The binder covers a surface of a bacterial winged helix-turn-helix domain made up of the N-terminal strand, one face of a helix, the loop after that helix and a stretch near the C-terminus. It is a nanobody, numbered here sequentially along its chain and not by an antibody scheme. All structures and outcomes come from computation, not from experiment.

Target sequence: RLQARWKDKPIALMPNEYRLLRYLMEQPGHVFSRGQLIAALGKNEQPIDERTVDAWVSRLRRALRDVGAGYPLRTVRSLGYVLDKP

Starting nanobody: QVQLVESGGGLVQAGGSLRLSCAASGFTSSPTSMGWYRQAPGKEREFVAAIFWVLDITYYADSVKGRFTISRDNAKNTVYLQMNSLKPEDTAVYYCAVNISFYSLGGRKKTYWGQGTQVTVSS

Co-folded model of the target and the binder:
């Protein structure tokens, strides 16, 4: 169980969105395909699909914007998603 | 040649405070994250807190949220853990961890660990 914060403000995320954020931050600037994110974040007890990944990304984007961290999570057309280095 | 120097541990009364420091040196790249884990006798090492260089996002275990604050020095590879309202349950050896990502075509990650510093909280 984890709580994520930006400049000491809590980031309002569900558990899988915390997992996504942590995964992206461990490799900033790396473009991940949806397939790679499914493979990395999928669970044995509950398979996930591209729609689920897209929903997590959408909520994560909103949470980062809402806390004031801007728009660091980009879609790279035809390739996937990347968390940019500031 | 990679070194992690932890300091700030010791004995403190319940309700008290300690500040841990971890200075990392000998790296040619900046860390992706630094953080703290702890291990009490007979228990598994558990996560306490981490800070990521991207966005300066911090993570905390539920057991320490609101009491512990992780921060870093902007100019150095040094992190601090301010521990307030300490409880006997916080007694453990605290280990600093540093993650460095070898980015580019696949990103490989390596974790370096300190030797640990003892924190003892008496009632």
């Amino acid at each position: 169980r984890l709580q994520a914060r930006w400049k000491d403000k809590p980031i309002a995320l569900m558990p899988n969105e915390y997992r996504l954020l942590r995964y992206l931050m461990e490799q900033p600037g790396h473009v991940f395909s949806r397939g790679q994110l499914i493979a990395a974040l999928g669970k044995n007890e509950q398979p996930i699909d591209e729609r689920t990944v897209d929903a997590w990304v959408s909520r994560l984007r909103r949470a980062l914007r809402d806390v004031g961290a801007g728009y660091p999570l980009r879609t790279v057309r035809s390739l996937g998603y990347v968390l940019d280095k500031p | 040649q990679v070194q992690l120097v932890e300091s700030g541990g010791g004995l403190v009364q319940a309700g008290g405070s300690l500040r841990l420091s971890c200075a990392a040196s000998g790296f040619t790249s900046s860390p992706t994250s630094m953080g703290w884990y702890r291990q009490a006798p007979g228990k598994e090492r558990e996560f306490v807190a981490a800070i990521f260089w991207v966005l300066d996002i911090t993570y905390y275990a539920d057991s320490v949220k609101g009491r512990f604050t992780i921060s870093r020095d902007n100019a150095k590879n040094t992190v601090y853990l301010q521990m307030n309202s300490l409880k006997p349950e916080d007694t453990a050896v605290y280990y600093c961890a540093v993650n460095i990502s070898f980015y580019s075509l696949g990103g490989r990650k390596k974790t370096y660990w300190g030797q640990g510093t003892q924190v003892t909280v008496s009632s």

Initially, CDR2 of the binder lies against the target helix, while binder T58 and Y60 form backbone hydrogen bonds with R5 and Q3 of the target strand. Each mutant is compared with the parent sequence, meaning the best design up to that point.

With D56G+I57V+N99L installed, the nanobody is predicted to be a superior binder. In CDR3, L99 packs against target E26, where asparagine made no steady contact. In CDR2, V57 keeps target I11 and M25 but gives up W6 and L21, and position 56 still only grazes target R5. Binder D62 loses its salt bridge to target R1. The new packing may help, although no substitution can be credited alone. This mutant becomes the parent sequence.

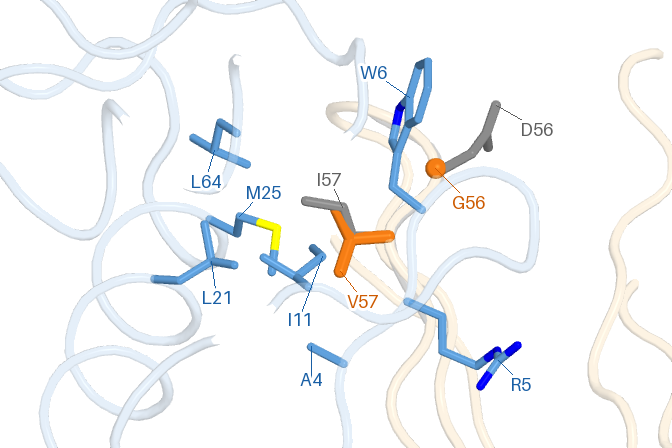
I57V and D56G near target R5, I11 and M25, with old side chains in gray, new ones in orange and target residues in blue. Throughout, dashed lines are the polar contacts of just the one model drawn; the text counts only contacts that most of the models share.

Swapped into the parent sequence, F52I+Y103S is predicted to impair binding severely. Binder F52 in CDR2 rests on R22, M25 and E26 of the target helix, while Y103 in CDR3 packs on target G29 and H30 and hydrogen-bonds to the G29 backbone. Both rings are removed, and the mutant cannot be placed reliably on the target. It is discarded.

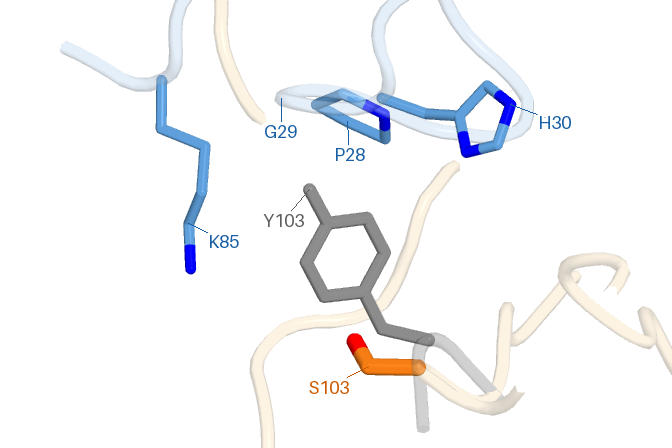
Y103S beside target P28, G29, H30 and K85.

With F52Y+L99T+F102R, the binder is expected to bind far less tightly. The ring at 52 gains a hydroxyl, a smaller polar residue replaces the leucine against target E26, and a charge appears at CDR3 position 102, which had no steady contact. No dependable model of the complex emerges to tell these effects apart, and the parent sequence stands.

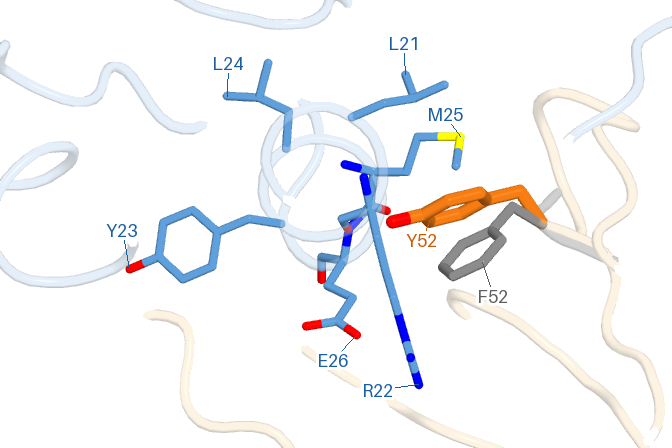
F52Y laid onto the earlier design's pose, beside target R22, M25 and E26.

L55K+Y59G may render the binder much less potent, according to the prediction. In CDR2, L55 packs on target P72 and makes a backbone hydrogen bond to W6. Binder Y59 spans target L2, A4, R22 and M25 and hydrogen-bonds to the backbone of Y18 and R22. Glycine would empty that space and lysine would put a charge on a nonpolar contact. Either could explain why no convincing pose is found, and neither is kept.

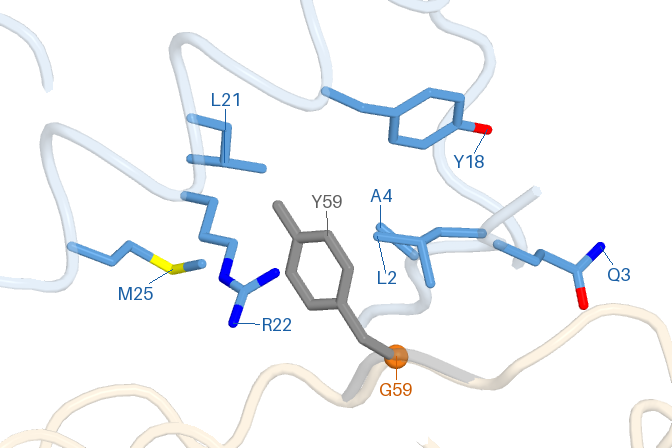
Y59G laid onto the earlier design's pose, among target L2, A4, Y18, R22 and M25.

Carrying L55F+V57W+G107R, the nanobody is predicted to be a far inferior binder. Large rings replace the leucine on target P72 and the valine on target I11 and M25, while arginine replaces a CDR3 glycine that skims target Q27. Crowding is a plausible cause, but the pose is too uncertain to confirm it. The mutant is set aside.

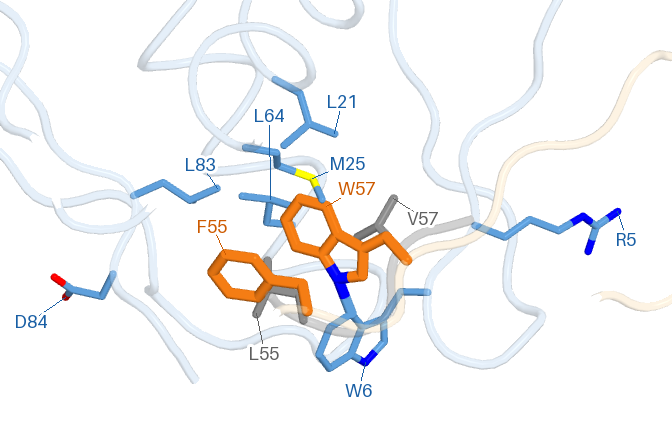
V57W and L55F near target W6, L21, M25 and L83.

On its own, F52I is computed to impair binding severely. The packing on target R22, M25 and E26 gives way to no reliable pose, so this substitution would suffice to account for the F52I+Y103S result. Isoleucine is also hydrophobic, which suggests that the reach or flat face of the ring is what matters. Phenylalanine stays.

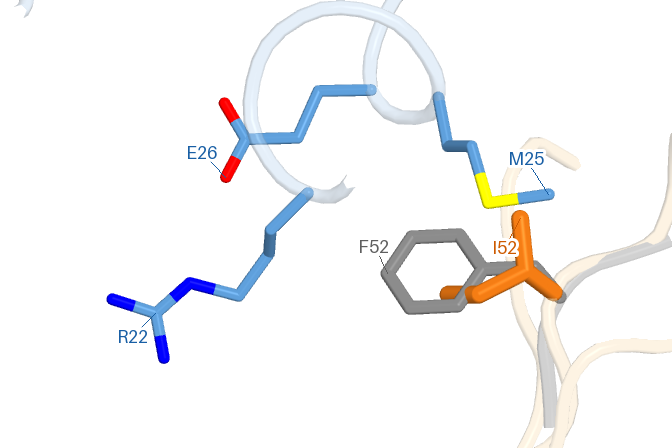
F52I beside target R22, M25 and E26.

With S29I, the binder is expected to bind about as tightly. Neither serine nor isoleucine at this CDR1 position touches the target steadily, so the added nonpolar surface apparently has nothing to pack against. The parent sequence is unchanged.

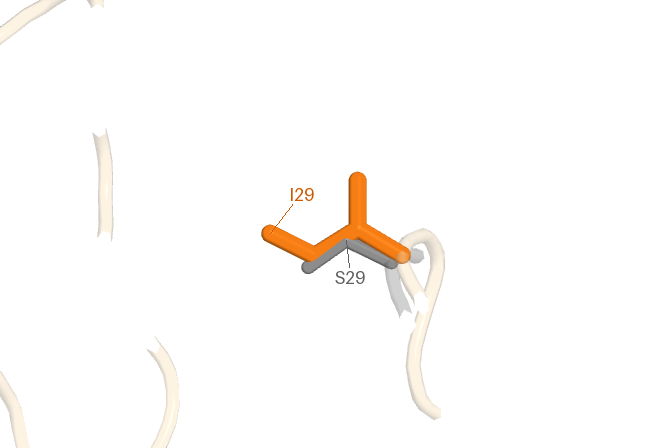
S29I, with no target residue close enough to be drawn.

Y59M is predicted to make the binder more potent. Methionine gives up the tyrosine's hydrogen bonds and its contact with target L2, but keeps target A4, R22 and M25 and now reaches L21. Binder F52 also loses its packing on target E26. A flexible nonpolar chain probably fits between strand and helix well enough to outweigh these losses. This mutant is the new parent sequence.

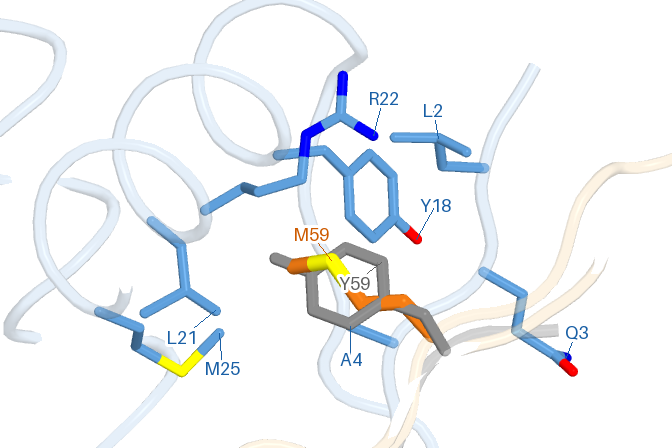
Y59M among target A4, Y18, L21, R22 and M25.

With S101H+Y103L+G107P installed in CDR3, the model predicts a roughly equivalent binder. H101 trades a hydrogen bond to the backbone of target E26 for packing on Q27 and P28. L103 loses a hydrogen bond to the target P28 backbone and packing on K85, and only brushes H30, against which P107 now packs. Binder T32 shifts from target E26 to P28. Gains and losses seem to cancel, and the mutant is not adopted.

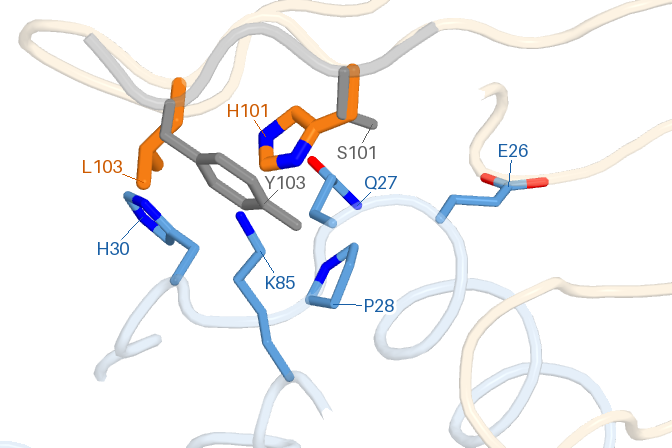
S101H and Y103L near target E26, Q27, P28 and H30.

Introduced alone, F52Y leaves predicted binding essentially unaltered. Tyrosine packs on target M25 as phenylalanine does, consistent with a site that needs a ring and tolerates a hydroxyl. The earlier F52Y+L99T+F102R result may therefore owe more to its other substitutions, though its parent sequence was different. F52Y is not taken up here.

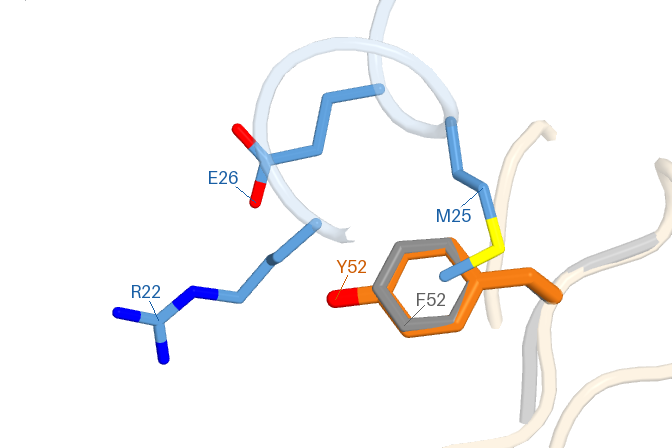
F52Y beside target R22, M25 and E26.

With T58I+L99P, the binder is expected to bind far less tightly. I58 preserves the backbone hydrogen bond to target R5, and P99 still packs on target E26. Elsewhere, however, binder V54 loses target M25 and L83, and T32 moves from target E26 to P28. Proline's rigid backbone might reshape the loops, but the isoleucine could also be responsible. Both are dropped.

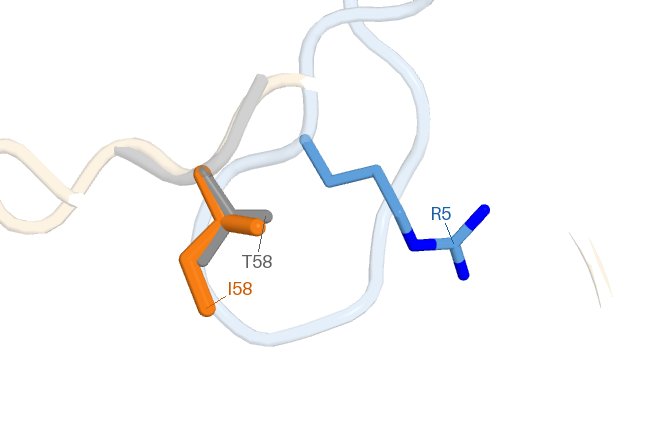
T58I next to target R5.

T32H+L99N is predicted to leave the binder much less potent. In CDR1, H32 keeps target E26 and adds P28, but N99 has no steady contact. Binder K109 gains packing on target E26, while M59 loses target M25. The result fits a useful role for leucine at 99, although the bulkier histidine may contribute. The parent sequence is retained.

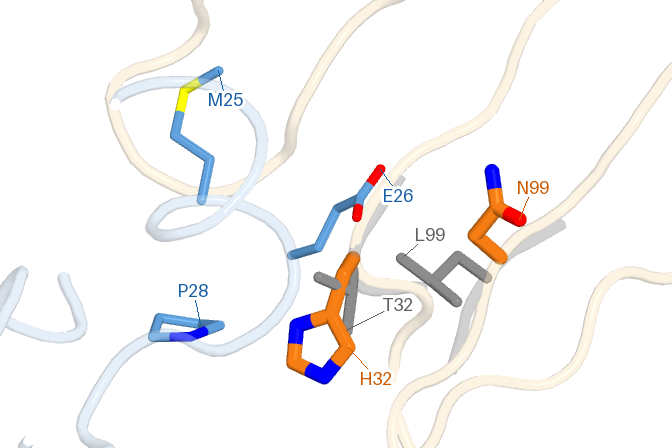
T32H and L99N near target M25, E26 and P28.

With F52L+V57P+G107V installed, the nanobody is predicted to be a far inferior binder. The ring on target M25 is removed, proline constrains the backbone where valine packed on target I11 and M25, and a branched side chain replaces the glycine near target Q27 and H30. No credible pose remains. Ring loss echoes F52I, though it is not isolated here, and the mutant is rejected.

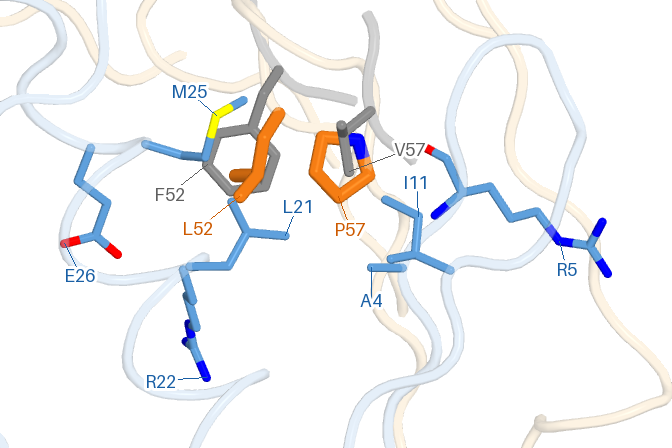
V57P and F52L near target I11, R22, M25 and E26.

Swapped into the parent sequence, F52Y+W53L boosts predicted binding. Y52 packs on target R22 as well as M25. Binder V54 exchanges target P86 for D84, T32 gains target P28, and K109 gains target Q27. Because F52Y alone made little difference, the gain appears to need W53L. Neither residue at CDR2 position 53 touches the target steadily, so the effect may be indirect, through the seating of the loop. This mutant becomes the parent sequence.

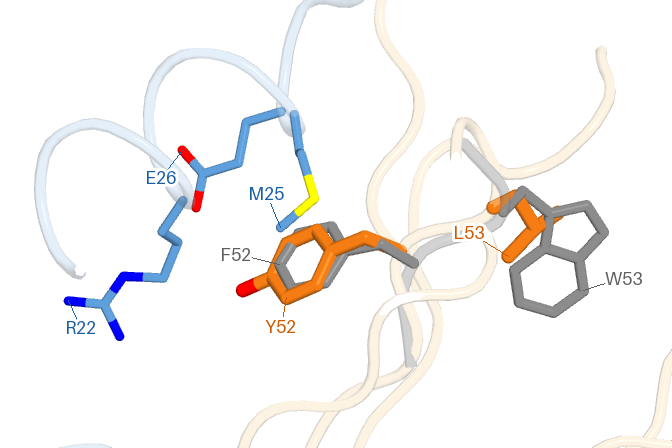
F52Y and W53L near target R22, M25 and E26.

With S101H+Y103L, the binder is expected to bind about as tightly. H101 packs on target Q27 instead of hydrogen-bonding to the E26 backbone, and binder T32 takes over that bond in place of its packing there. L103 rests on target H30, whereas tyrosine only grazed P28 and G29, and binder V54 gains target K85. The rearranged contacts bring no clear advantage, and the pair is not kept.

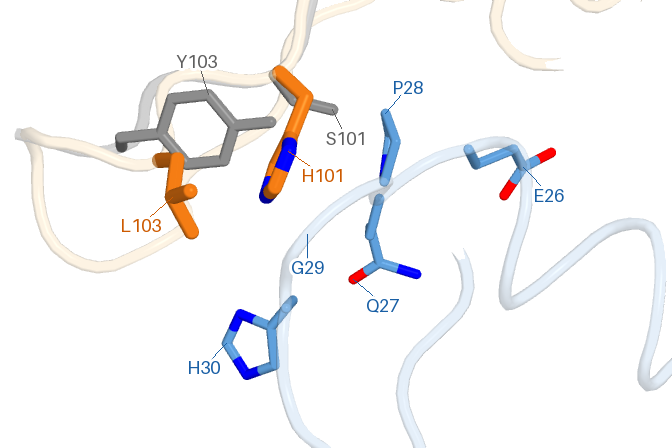
S101H and Y103L along target E26, Q27, P28, G29 and H30.

Y103L alone is predicted to leave the binder about equally potent. Leucine packs on target G29 and H30, replacing the tyrosine's glancing contacts, yet this part of the target loop seems to offer little reward. Tyrosine stays.

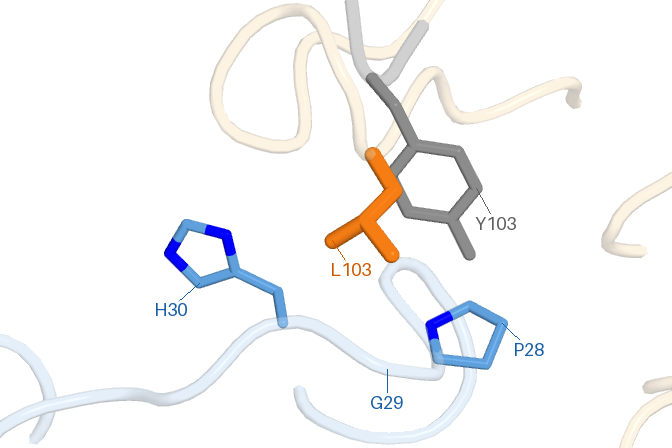
Y103L beside target P28, G29 and H30.

With only S101H installed, the prediction is for a roughly equivalent binder. Histidine again packs on target Q27, and binder Y103 settles on target P28. Binder T32 supplies the hydrogen bond to the target E26 backbone, which may be why the serine is dispensable. The parent sequence stands.

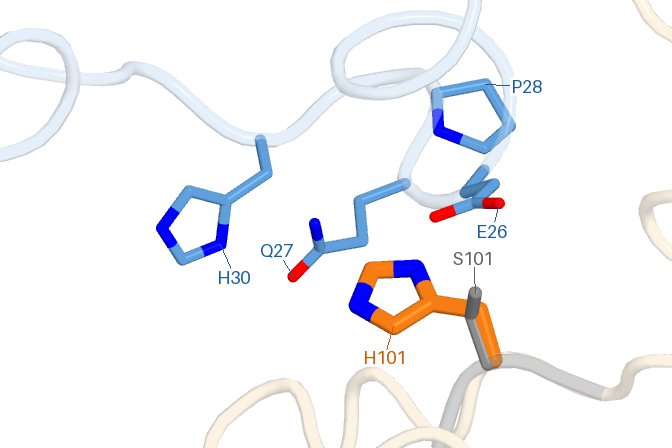
S101H near target E26, Q27, P28 and H30.

Swapped in together, S101H+Y103L+G106D does not appreciably alter predicted binding. The contacts shift as they do for S101H+Y103L, with H101 on target Q27 and L103 on target H30. Like the glycine it replaces in CDR3, D106 finds no steady partner on the target. The mutant is not adopted.

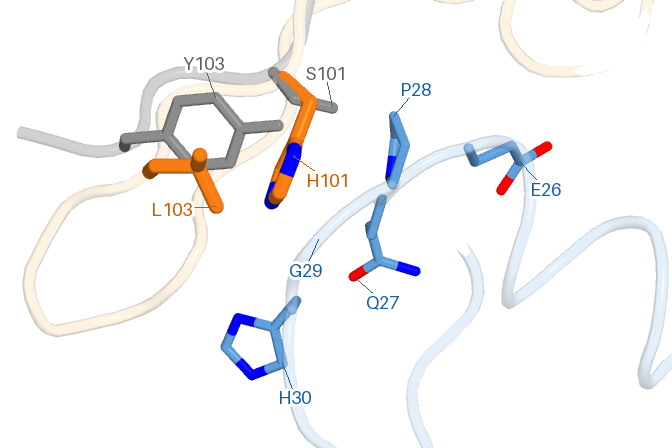
S101H and Y103L in the G106D-containing mutant, beside target E26, Q27, P28 and H30.

The best design overall carries F52Y+W53L+D56G+I57V+Y59M+N99L. Its interface is modelled with confidence, and it is predicted to bind far better than the starting nanobody.

Final sequence: QVQLVESGGGLVQAGGSLRLSCAASGFTSSPTSMGWYRQAPGKEREFVAAIYLVLGVTMYADSVKGRFTISRDNAKNTVYLQMNSLKPEDTAVYYCAVLISFYSLGGRKKTYWGQGTQVTVSS

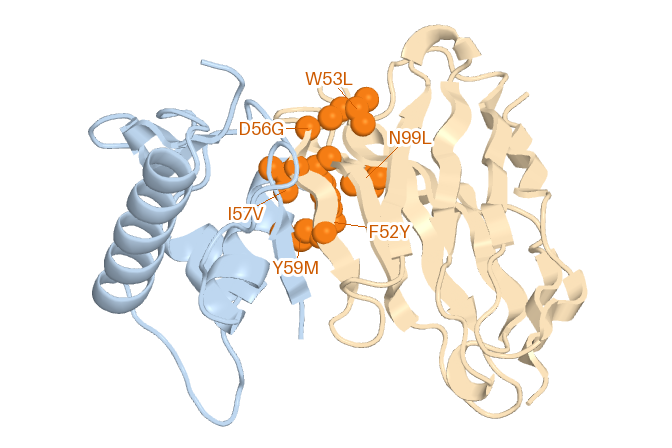
The final complex, with the target in pale blue, the binder in pale orange and the side chains that differ from the start as orange spheres.

Against this target, the predictions favor a CDR2 that fits the nonpolar surface around target M25, held alongside the target strand by backbone hydrogen bonds from binder L55, T58, Y60 and D62. Binder position 52 needs an aromatic ring, and 59 does better with flexible methionine, reaching target L21, than with tyrosine. Modest aliphatic side chains at 54, 55 and 57 complete the patch, and leucine at 53 is favored in combination with Y52. At the end of the helix, target E26 takes packing from binder T32 and L99 and a salt bridge from K109. Binder positions 29, 101, 103 and 106 accept some variation but offer no clear gain.

The clearest thing to avoid is replacing the ring at binder position 52 with a branched aliphatic side chain. The predictions also disfavor, though only in combined mutants, lysine or phenylalanine at 55, tryptophan or proline at 57, glycine at 59, and a polar residue or proline in place of L99.